# Designing a minibinder for the chaperone Skp

The target is Skp, a bacterial chaperone that shelters unfolded outer membrane proteins. Its binding site is a helical surface where aromatic and aliphatic side chains lie among charged and polar ones. The binder is a 64-residue minibinder with two helices. All structures and binding effects described here are computed, and none is measured.

Target sequence: MKVLMKTTIAAALLSTAFFANAAEAQQKIGVVSMQNVLQQLPQAQEISARLQEEFADDFAELEKMTTELQGLQEKAERDAQIMSPSERLDLSREIELLETRRQLKYKALREDSERRQQEERNKLMRDIVREAQALAQAQGFDMMLNDGSVLYATDALDMTDEVLAKMTGGN

Starting binder: SPELRAVEAALRRVATAFRAEVREVRERGGTPELNAEASRLFQEFLDLLRLMEEVTERIARARR

The predicted pose of the binder on its target:
């Protein structure tokens, strides 16, 4: 009787201590939707306007090449009956070379435009991370997660609007 | 070739709208509405450049 009662009491005390220690470990973890911040920032939309200006000369060059190509094609149609075989071949080669150069310029413009857009978005993403880190430190968060990994967080832990407000000129 | 002409016409229309949008941003400054429209037009421009590349490659392959 006494030995069994002492063993039972000791097991109960160890079980209680285990649960009490687990209950005291609490971390403050925040969530930010990086995609929602990025989509709503005016700076992200301004990137498109600035990139348009950056590529304006390339666009003007493509329009010039298109006009030149149209002129050569019109010459080929207009003069078809009076050109020698060698003259027709020379003009056909000139048209083909200009078509190829224009195609390569379109490809370069697409590749450069996509690369520059990604570079500017990456810079803005780094700024968002920096503001989220500063907010986390100021408000005592132990960790800040992007919402892509989070199925649920209460509104008290979702800092998306506060990060957005800080980056759009609020204090 | 009719497909190529259609893509060229679409690019010209988007480029014209894009130039008008950039001009308005320069004159009035950016607003949320103007910046959103510029972003939409730039995305359409990229999509048309991808389509132009696909069409011209298809034509080049057919000539070979």
């Amino acid at each position: 009787m006494k030995v069994l009662m002492k063993t039972t009491i000791a097991a109960a005390l160890l079980s209680t201590a285990f649960f009490a220690n687990a209950a005291e470990a609490q971390q403050k973890i925040g969530v930010v939707s990086m995609q929602n911040v990025l989509q709503q920032l005016p700076q992200a939309q301004e990137i498109s306007a600035r990139l348009q200006e950056e590529f304006a000369d390339d666009f003007a060059e493509l329009e010039k090449m298109t006009t030149e190509l149209q002129g050569l094609q019109e010459k080929a149609e207009r003069d078809a009956q009076i050109m020698s075989p060698s003259e027709r071949l020379d003009l056909s080669r000139e048209i083909e070379l200009l078509e190829t150069r224009r195609q390569l310029k379109y490809k370069a413009l697409r590749e450069d435009s996509e690369r520059r857009q990604q570079e500017e978005r990456n810079k803005l993403m780094r700024d968002i991370v920096r503001e989220a880190q500063a907010l986390a430190q100021a408000q005592g968060f132990d960790m800040m997660l992007n919402d892509g990994s989070v199925l649920y967080a209460t509104d008290a832990l979702d800092m998306t609007d506060e990060v957005l407000a800080k980056m759009t000129g609020g204090n | 070739s009719p497909e190529l002409r259609a893509v060229e016409a679409a690019l010209r229309r988007v480029a014209t709208a894009f130039r008008a949008e950039v001009r308005e941003v320069r004159e009035r400054g950016g607003t949320p509405e103007l910046n959103a429209e510029a972003s939409r037009l730039f995305q359409e421009f990229l999509d048309l450049l991808r389509l132009m590349e696909e069409v011209t490659e298809r034509i080049a392959r057919a000539r070979r």

At the start, binder helix 1 runs past target R102, Y106, F59, Q52 and E53, while helix 2 returns from target Q45 toward Q103 and E99. Each variant is built on the best design so far and compared with it, and edits always name binder residues.

1. Does the V22→L/N35→E/L46→I variant bind more tightly than the starting design? No, it is predicted to bind far less tightly. Originally, binder V22 rests on target Q52 and E53, binder N35 on target Q45 and E46, and binder L46 on target E114. The variant has no reliable placement. Repulsion between the new glutamate and target E46 is plausible, but the edits cannot be separated.

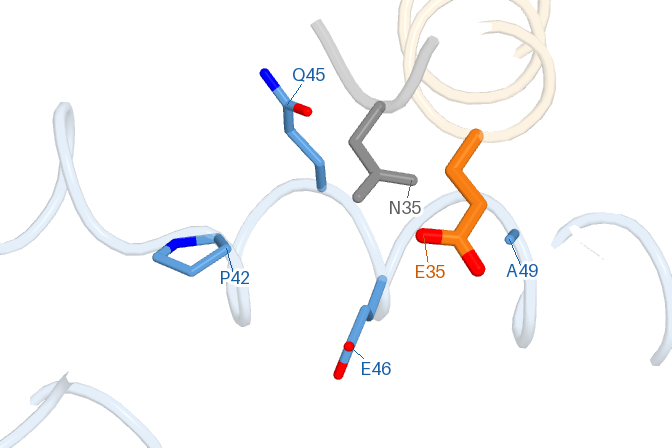
N35→E is shown with the old side chain gray, the new one orange, and target P42, Q45, E46 and A49 blue. Dashes in these pictures mark polar contacts in a single prediction; only those that persist from model to model count as bonds in the text.

2. Is the F45→I/L46→N variant likely to gain or lose affinity? It is expected to lose a great deal. In helix 2, F45 lies against target F59 and L109, and its neighbor L46 against target E114. Removing the ring and making the neighbor polar probably weakens this hydrophobic surface, though the new complex is too uncertain to show how.

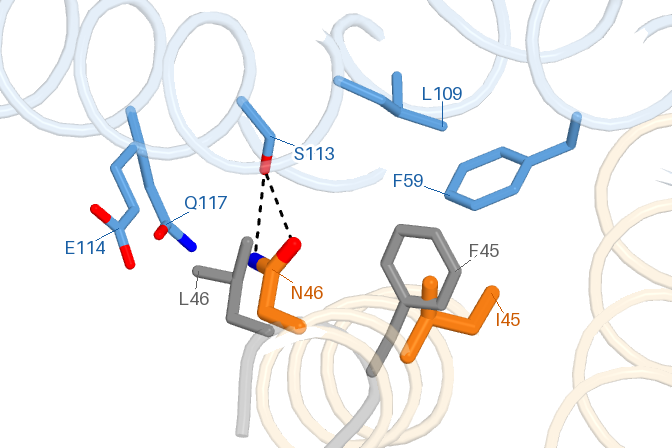
F45→I and L46→N appear with target F59, L109, S113, E114 and Q117.

3. Would the N35→T variant be a stronger or a weaker candidate for binding? Much weaker, the prediction suggests. This single edit, early in helix 2, leaves no dependable binding arrangement. Threonine is polar like asparagine but branches next to the backbone, so it may fit poorly against target Q45 and E46.

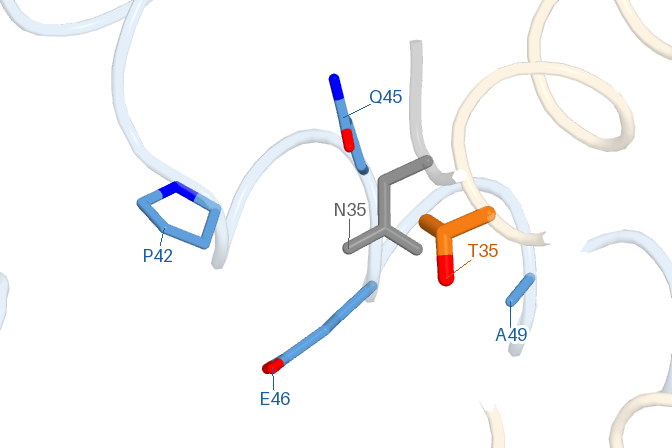
N35→T appears with target P42, Q45, E46 and A49.

4. Does the F42→W variant bind more tightly than the starting design? Yes, far more tightly, as modelled. The phenylalanine in helix 2 touches target S48, L51 and Q117. Tryptophan keeps target S48 and L51, extends to Q52, F55 and S113, and hydrogen bonds to Q117. Its larger ring seems to fill the space between the target's helices while supplying a hydrogen bond donor that phenylalanine lacks. Although binder L46 leaves target E114, this becomes the best design so far.

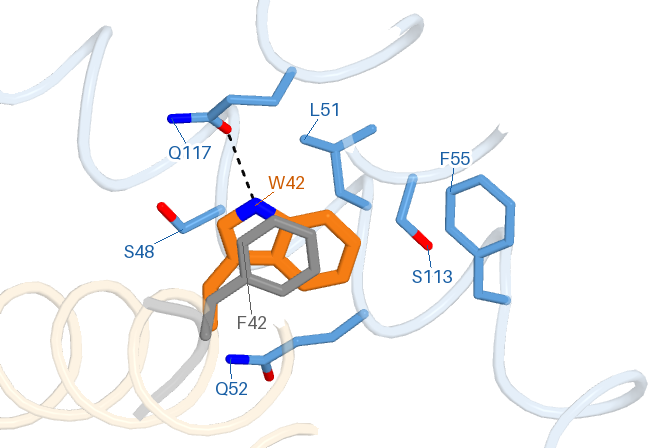
F42→W is drawn among target S48, L51, Q52, F55, S113 and Q117.

5. Is affinity likely to rise or fall with W42→T? It is predicted to fall sharply. Threonine only grazes target Q117 and gives up the rest of the tryptophan's contacts. The binder shifts, and its A38 leaves target A49. New interactions, including a salt bridge from binder R12 to target E63, apparently cannot replace the buried ring, so W42 stays.

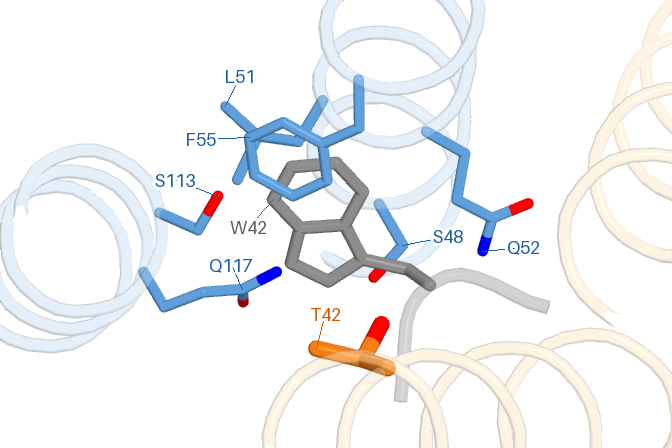
W42→T is drawn among target S48, L51, Q52, F55, S113 and Q117.

6. Would R12→T/F18→Q make a stronger or a weaker candidate? A stronger one, by prediction. In helix 1, position 12 only skims the target around E63, before and after. Glutamine at 18 keeps the contact with target Q52 but loses F59. Elsewhere, binder E21 gains a hydrogen bond to target Q52, and binder L46 settles against target Q117. A polar neighbor may suit target Q52, but neither edit is tested alone. Both are carried forward.

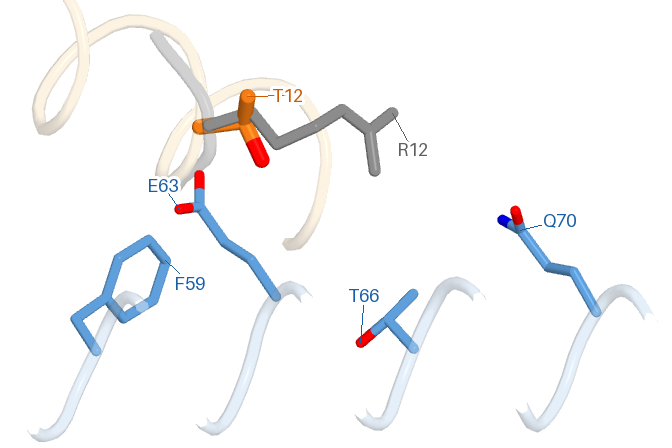
R12→T is shown with target F59, E63, T66 and Q70.

7. Does the N35→G variant bind more tightly than the best design so far? No, its computed binding is far weaker. Asparagine leans on target Q45, whereas glycine holds no lasting contact and the binder sits differently. Glycine both removes the side chain and tends to loosen helices, and either effect could matter.

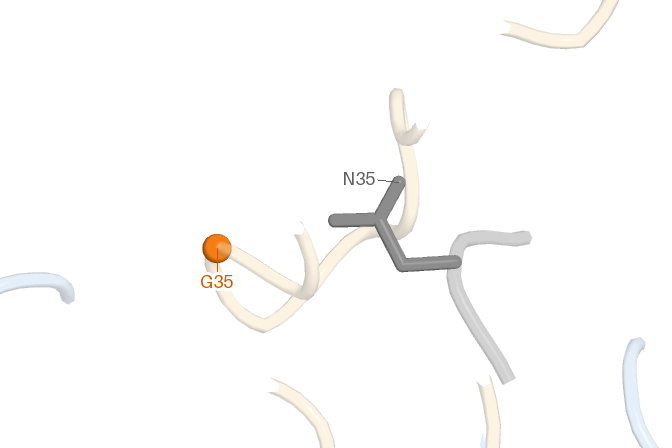
N35→G is shown with the old binder laid onto the new pose and no target residue near enough to draw.

8. Is the L11→K/L49→D variant likely to gain or lose affinity? A large loss is predicted. Binder L11 in helix 1 covers target F59 and Y106, while binder L49 in helix 2 meets target Y106, L109 and R110. The variant cannot be placed with confidence. Burying charges in this largely hydrophobic patch is probably costly, because they must shed their surrounding water.

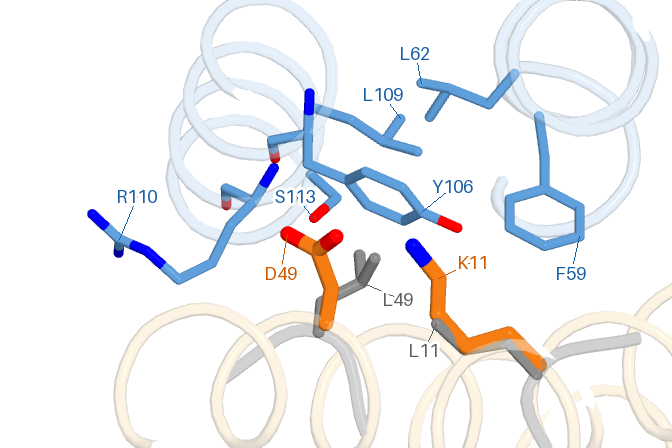
L11→K and L49→D are laid onto the earlier design's pose, beside target F59, L62, Y106, L109, R110 and S113.

9. Would the A15→I/E21→N/M52→H variant be a stronger or a weaker binder? Stronger, according to the prediction. In helix 1, isoleucine reaches target L62 as well as the F59 that alanine touches, and asparagine preserves the hydrogen bond to target Q52. In helix 2, histidine keeps methionine's contact with target Y106 and adds Q103. Binder T16 and Q18 also gain hydrogen bonds to target E63 and Q52, respectively. Fuller packing may help, though no edit can take sole credit. This is now the best design so far.

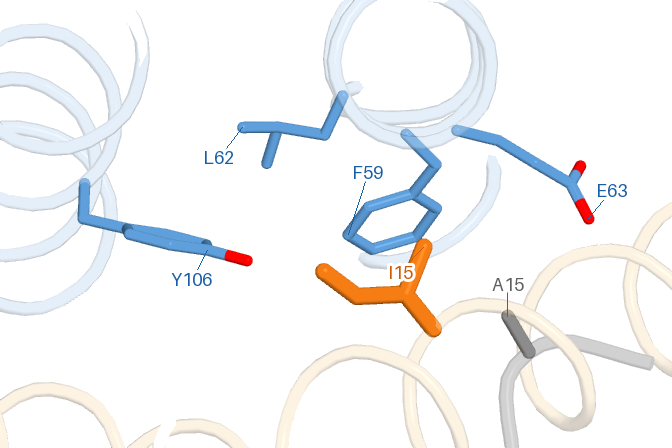
A15→I appears with target F59, L62, E63 and Y106.

10. Does R26→W/N35→Y/L49→G tighten binding? No, it is predicted to loosen it greatly, and no trustworthy complex emerges. The edits remove the arginine that pairs with target E53, put a bulky ring beside target Q45 and E46, and strip away the leucine that meets target Y106, L109 and R110. Any of these could contribute.

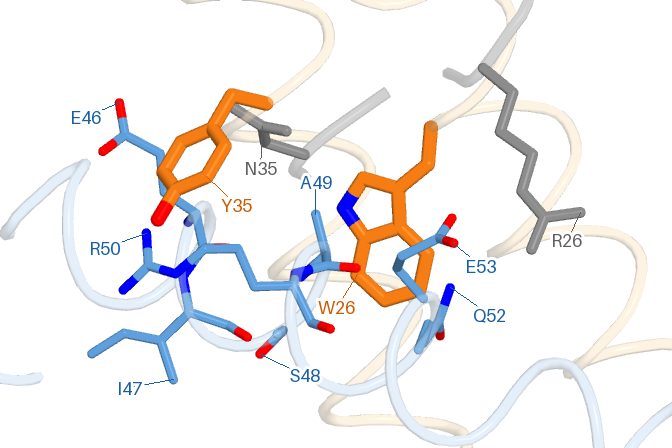
R26→W and N35→Y are laid onto the earlier design's pose, near target residues including E46, A49, Q52 and E53.

11. Is the N21→L/R26→E variant likely to gain or lose affinity? It is expected to lose affinity. Leucine cannot make asparagine's hydrogen bond to target Q52. Near the end of helix 1, glutamate gives up arginine's salt bridge with target E53 and finds no steady partner. Both edits seem to spoil a polar match, and the second may add repulsion.

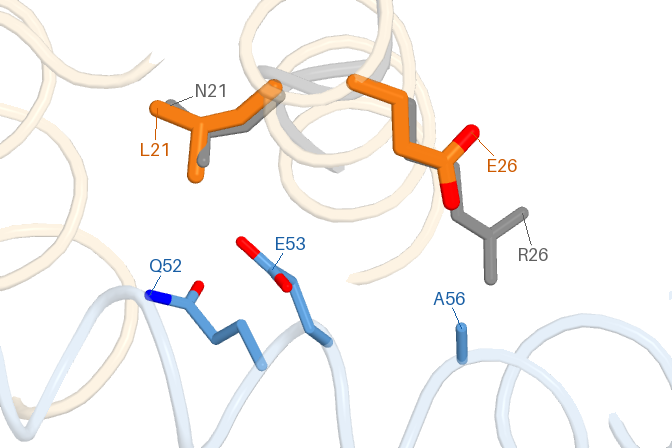
N21→L and R26→E appear with target Q52, E53 and A56.

12. Would R26→W/A38→S/R50→L give a stronger or a weaker candidate? A far weaker one, as computed. Tryptophan still touches and hydrogen bonds to target E53, but without a salt bridge, and leucine loses the salt bridge to target E114. Serine touches target S48 in addition to alanine's partner, A49, while helix 1 loses contacts with target F59, L62 and E63. Lost charge pairing or a polar group in a snug spot could be responsible.

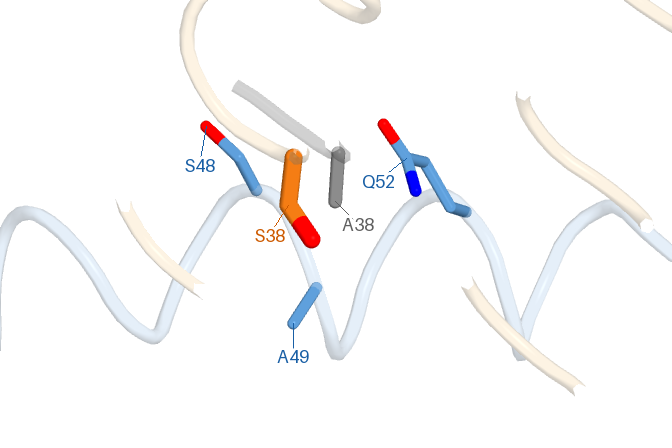
A38→S is shown with target S48, A49 and Q52.

13. Does the L4→S/I15→L/W42→N variant bind more tightly than the best design so far? No, less tightly, by prediction. Asparagine keeps the hydrogen bond to target Q117 but none of tryptophan's broad packing. Leucine at 15 touches target F59 without reaching L62, and serine at 4 drops a faint contact with target Q103. Given the result of W42→T, the missing ring is the likeliest cause.

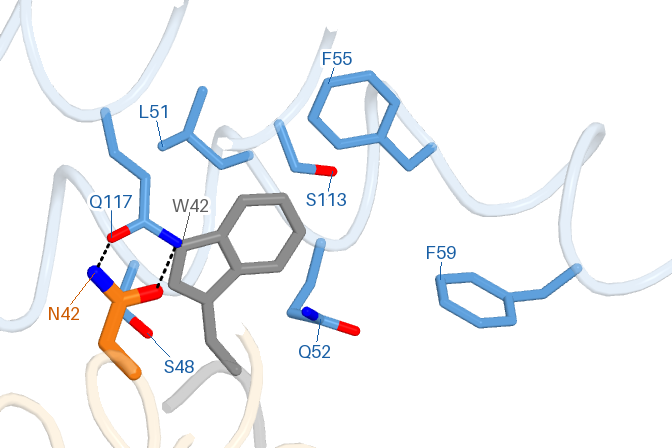
W42→N is drawn among target S48, L51, Q52, F55, F59, S113 and Q117.

14. Is affinity likely to rise or fall with L46→D/R50→K? It is predicted to fall. Aspartate trades leucine's packing against target S113 and Q117 for a hydrogen bond to Q117. Lysine loses the salt bridge to target E114 and merely brushes R110, and the binder shifts. An acid may be unwelcome so near target E114, although its effect is not isolated.

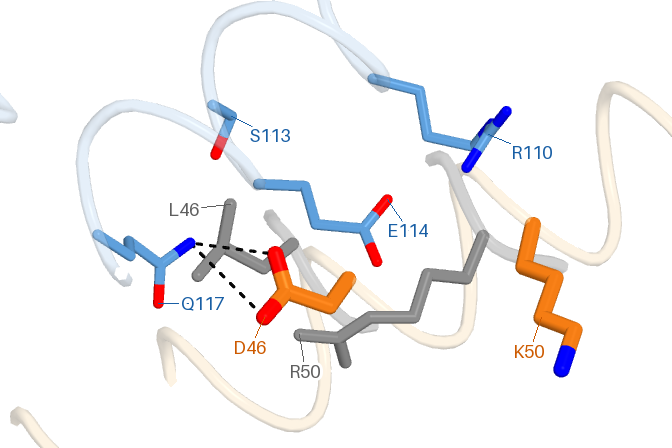
L46→D and R50→K appear with target R110, S113, E114 and Q117.

15. Would the L4→V/L11→A/L49→R variant be a stronger or a weaker candidate? Much weaker, as modelled. None of the new side chains holds a steady contact. Binder L4 has little to lose, but L11 and L49 both cover target Y106. The binder moves, and its F45 leaves target F59. Alanine is probably too short for this patch and arginine too polar.

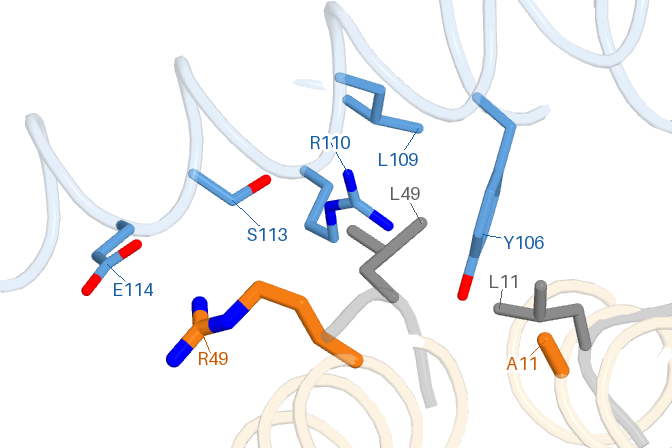
L11→A and L49→R are shown with target Y106, L109, R110, S113 and E114.

16. Does the N35→H/R50→K variant bind more tightly than the best design so far? No, it is predicted to bind about as tightly. Histidine keeps asparagine's contacts with target Q45 and E46 and adds A49, perhaps because both side chains end in flat, polar groups. Lysine again loses the salt bridge to target E114, so that bridge is either dispensable or compensated for here. Neither edit is kept.

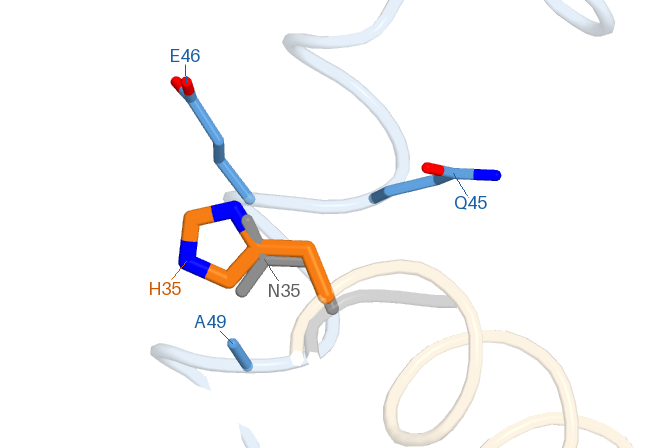
N35→H appears with target Q45, E46 and A49.

17. Is the A38→N variant likely to gain or lose affinity? It is expected to lose heavily. Alanine in helix 2 sits against target A49, whereas asparagine meets Q45 instead. Helix 1 also loses packing with target L62 and hydrogen bonds to target E63 and Q52. The larger side chain seems to disturb a close fit, with effects well beyond its own position.

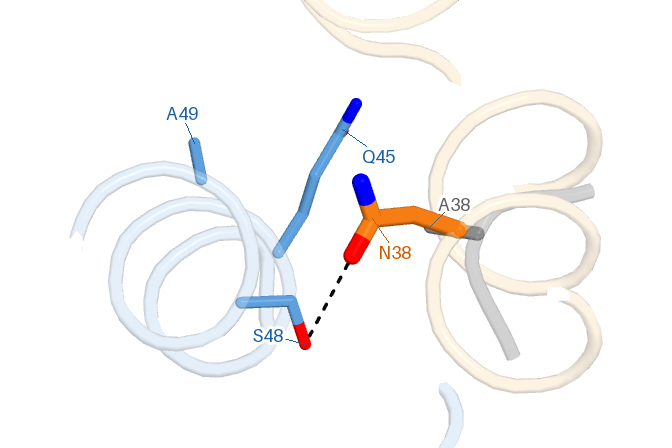
A38→N is shown with target Q45, S48 and A49, with the old binder laid onto the new pose.

18. Would E8→I/R19→L/A36→K make a stronger or a weaker candidate? Neither, as its predicted binding is about the same. In helix 1, isoleucine and leucine give up salt bridges to target R102 and E63, respectively, but still lie against those residues. In helix 2, lysine firms up a marginal contact with target Q45. Packing may offset the lost charge pairs, and the edits are not carried forward.

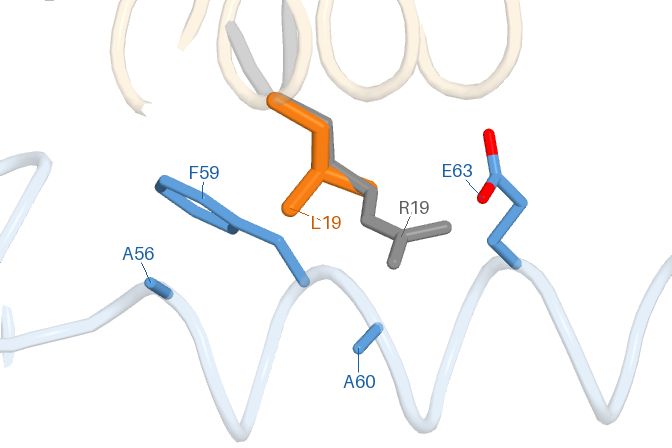
R19→L is drawn with target A56, F59, A60 and E63.

The best design overall is variant 9, which differs from the start by R12→T/A15→I/F18→Q/E21→N/F42→W/M52→H. It is predicted to bind far better than the starting design, with a confidently modelled interface.

Final binder: SPELRAVEAALTRVITAQRANVREVRERGGTPELNAEASRLWQEFLDLLRLHEEVTERIARARR

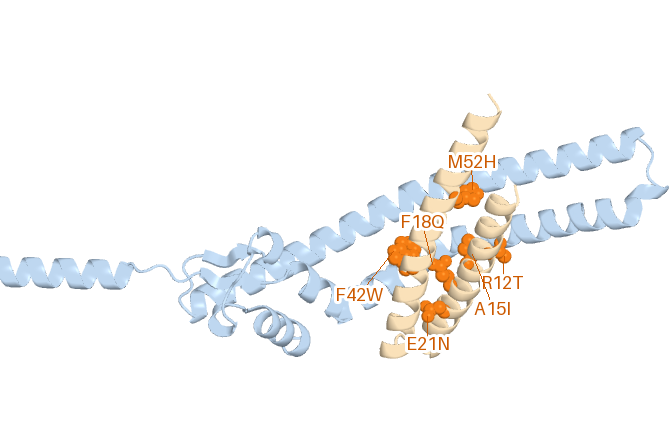
The whole final complex shows the target in pale blue, the binder in pale orange, and side chains that differ from the start as orange spheres.

What does Skp want from a binder? The predictions most clearly favor tryptophan at binder position 42, lying against target L51, Q52 and F55 and hydrogen bonding to Q117. They also favor a small alanine at binder position 38 and asparagine at 35, where histidine appears tolerable. Evidence from combined edits supports hydrophobic binder residues L11, I15, F45 and L49 over target F59, L62, Y106 and L109, with binder L46 and H52 alongside. It also supports polar binder residues at 18 and 21 facing target Q52, and arginine at 26 facing target E53.

The salt bridges from binder positions 8, 19 and 50 look more negotiable. What the predictions disfavor in the binder is shrinking position 42, enlarging 38, placing threonine or glycine at 35, reversing the charge at 26, or introducing charges at 11, 46 and 49.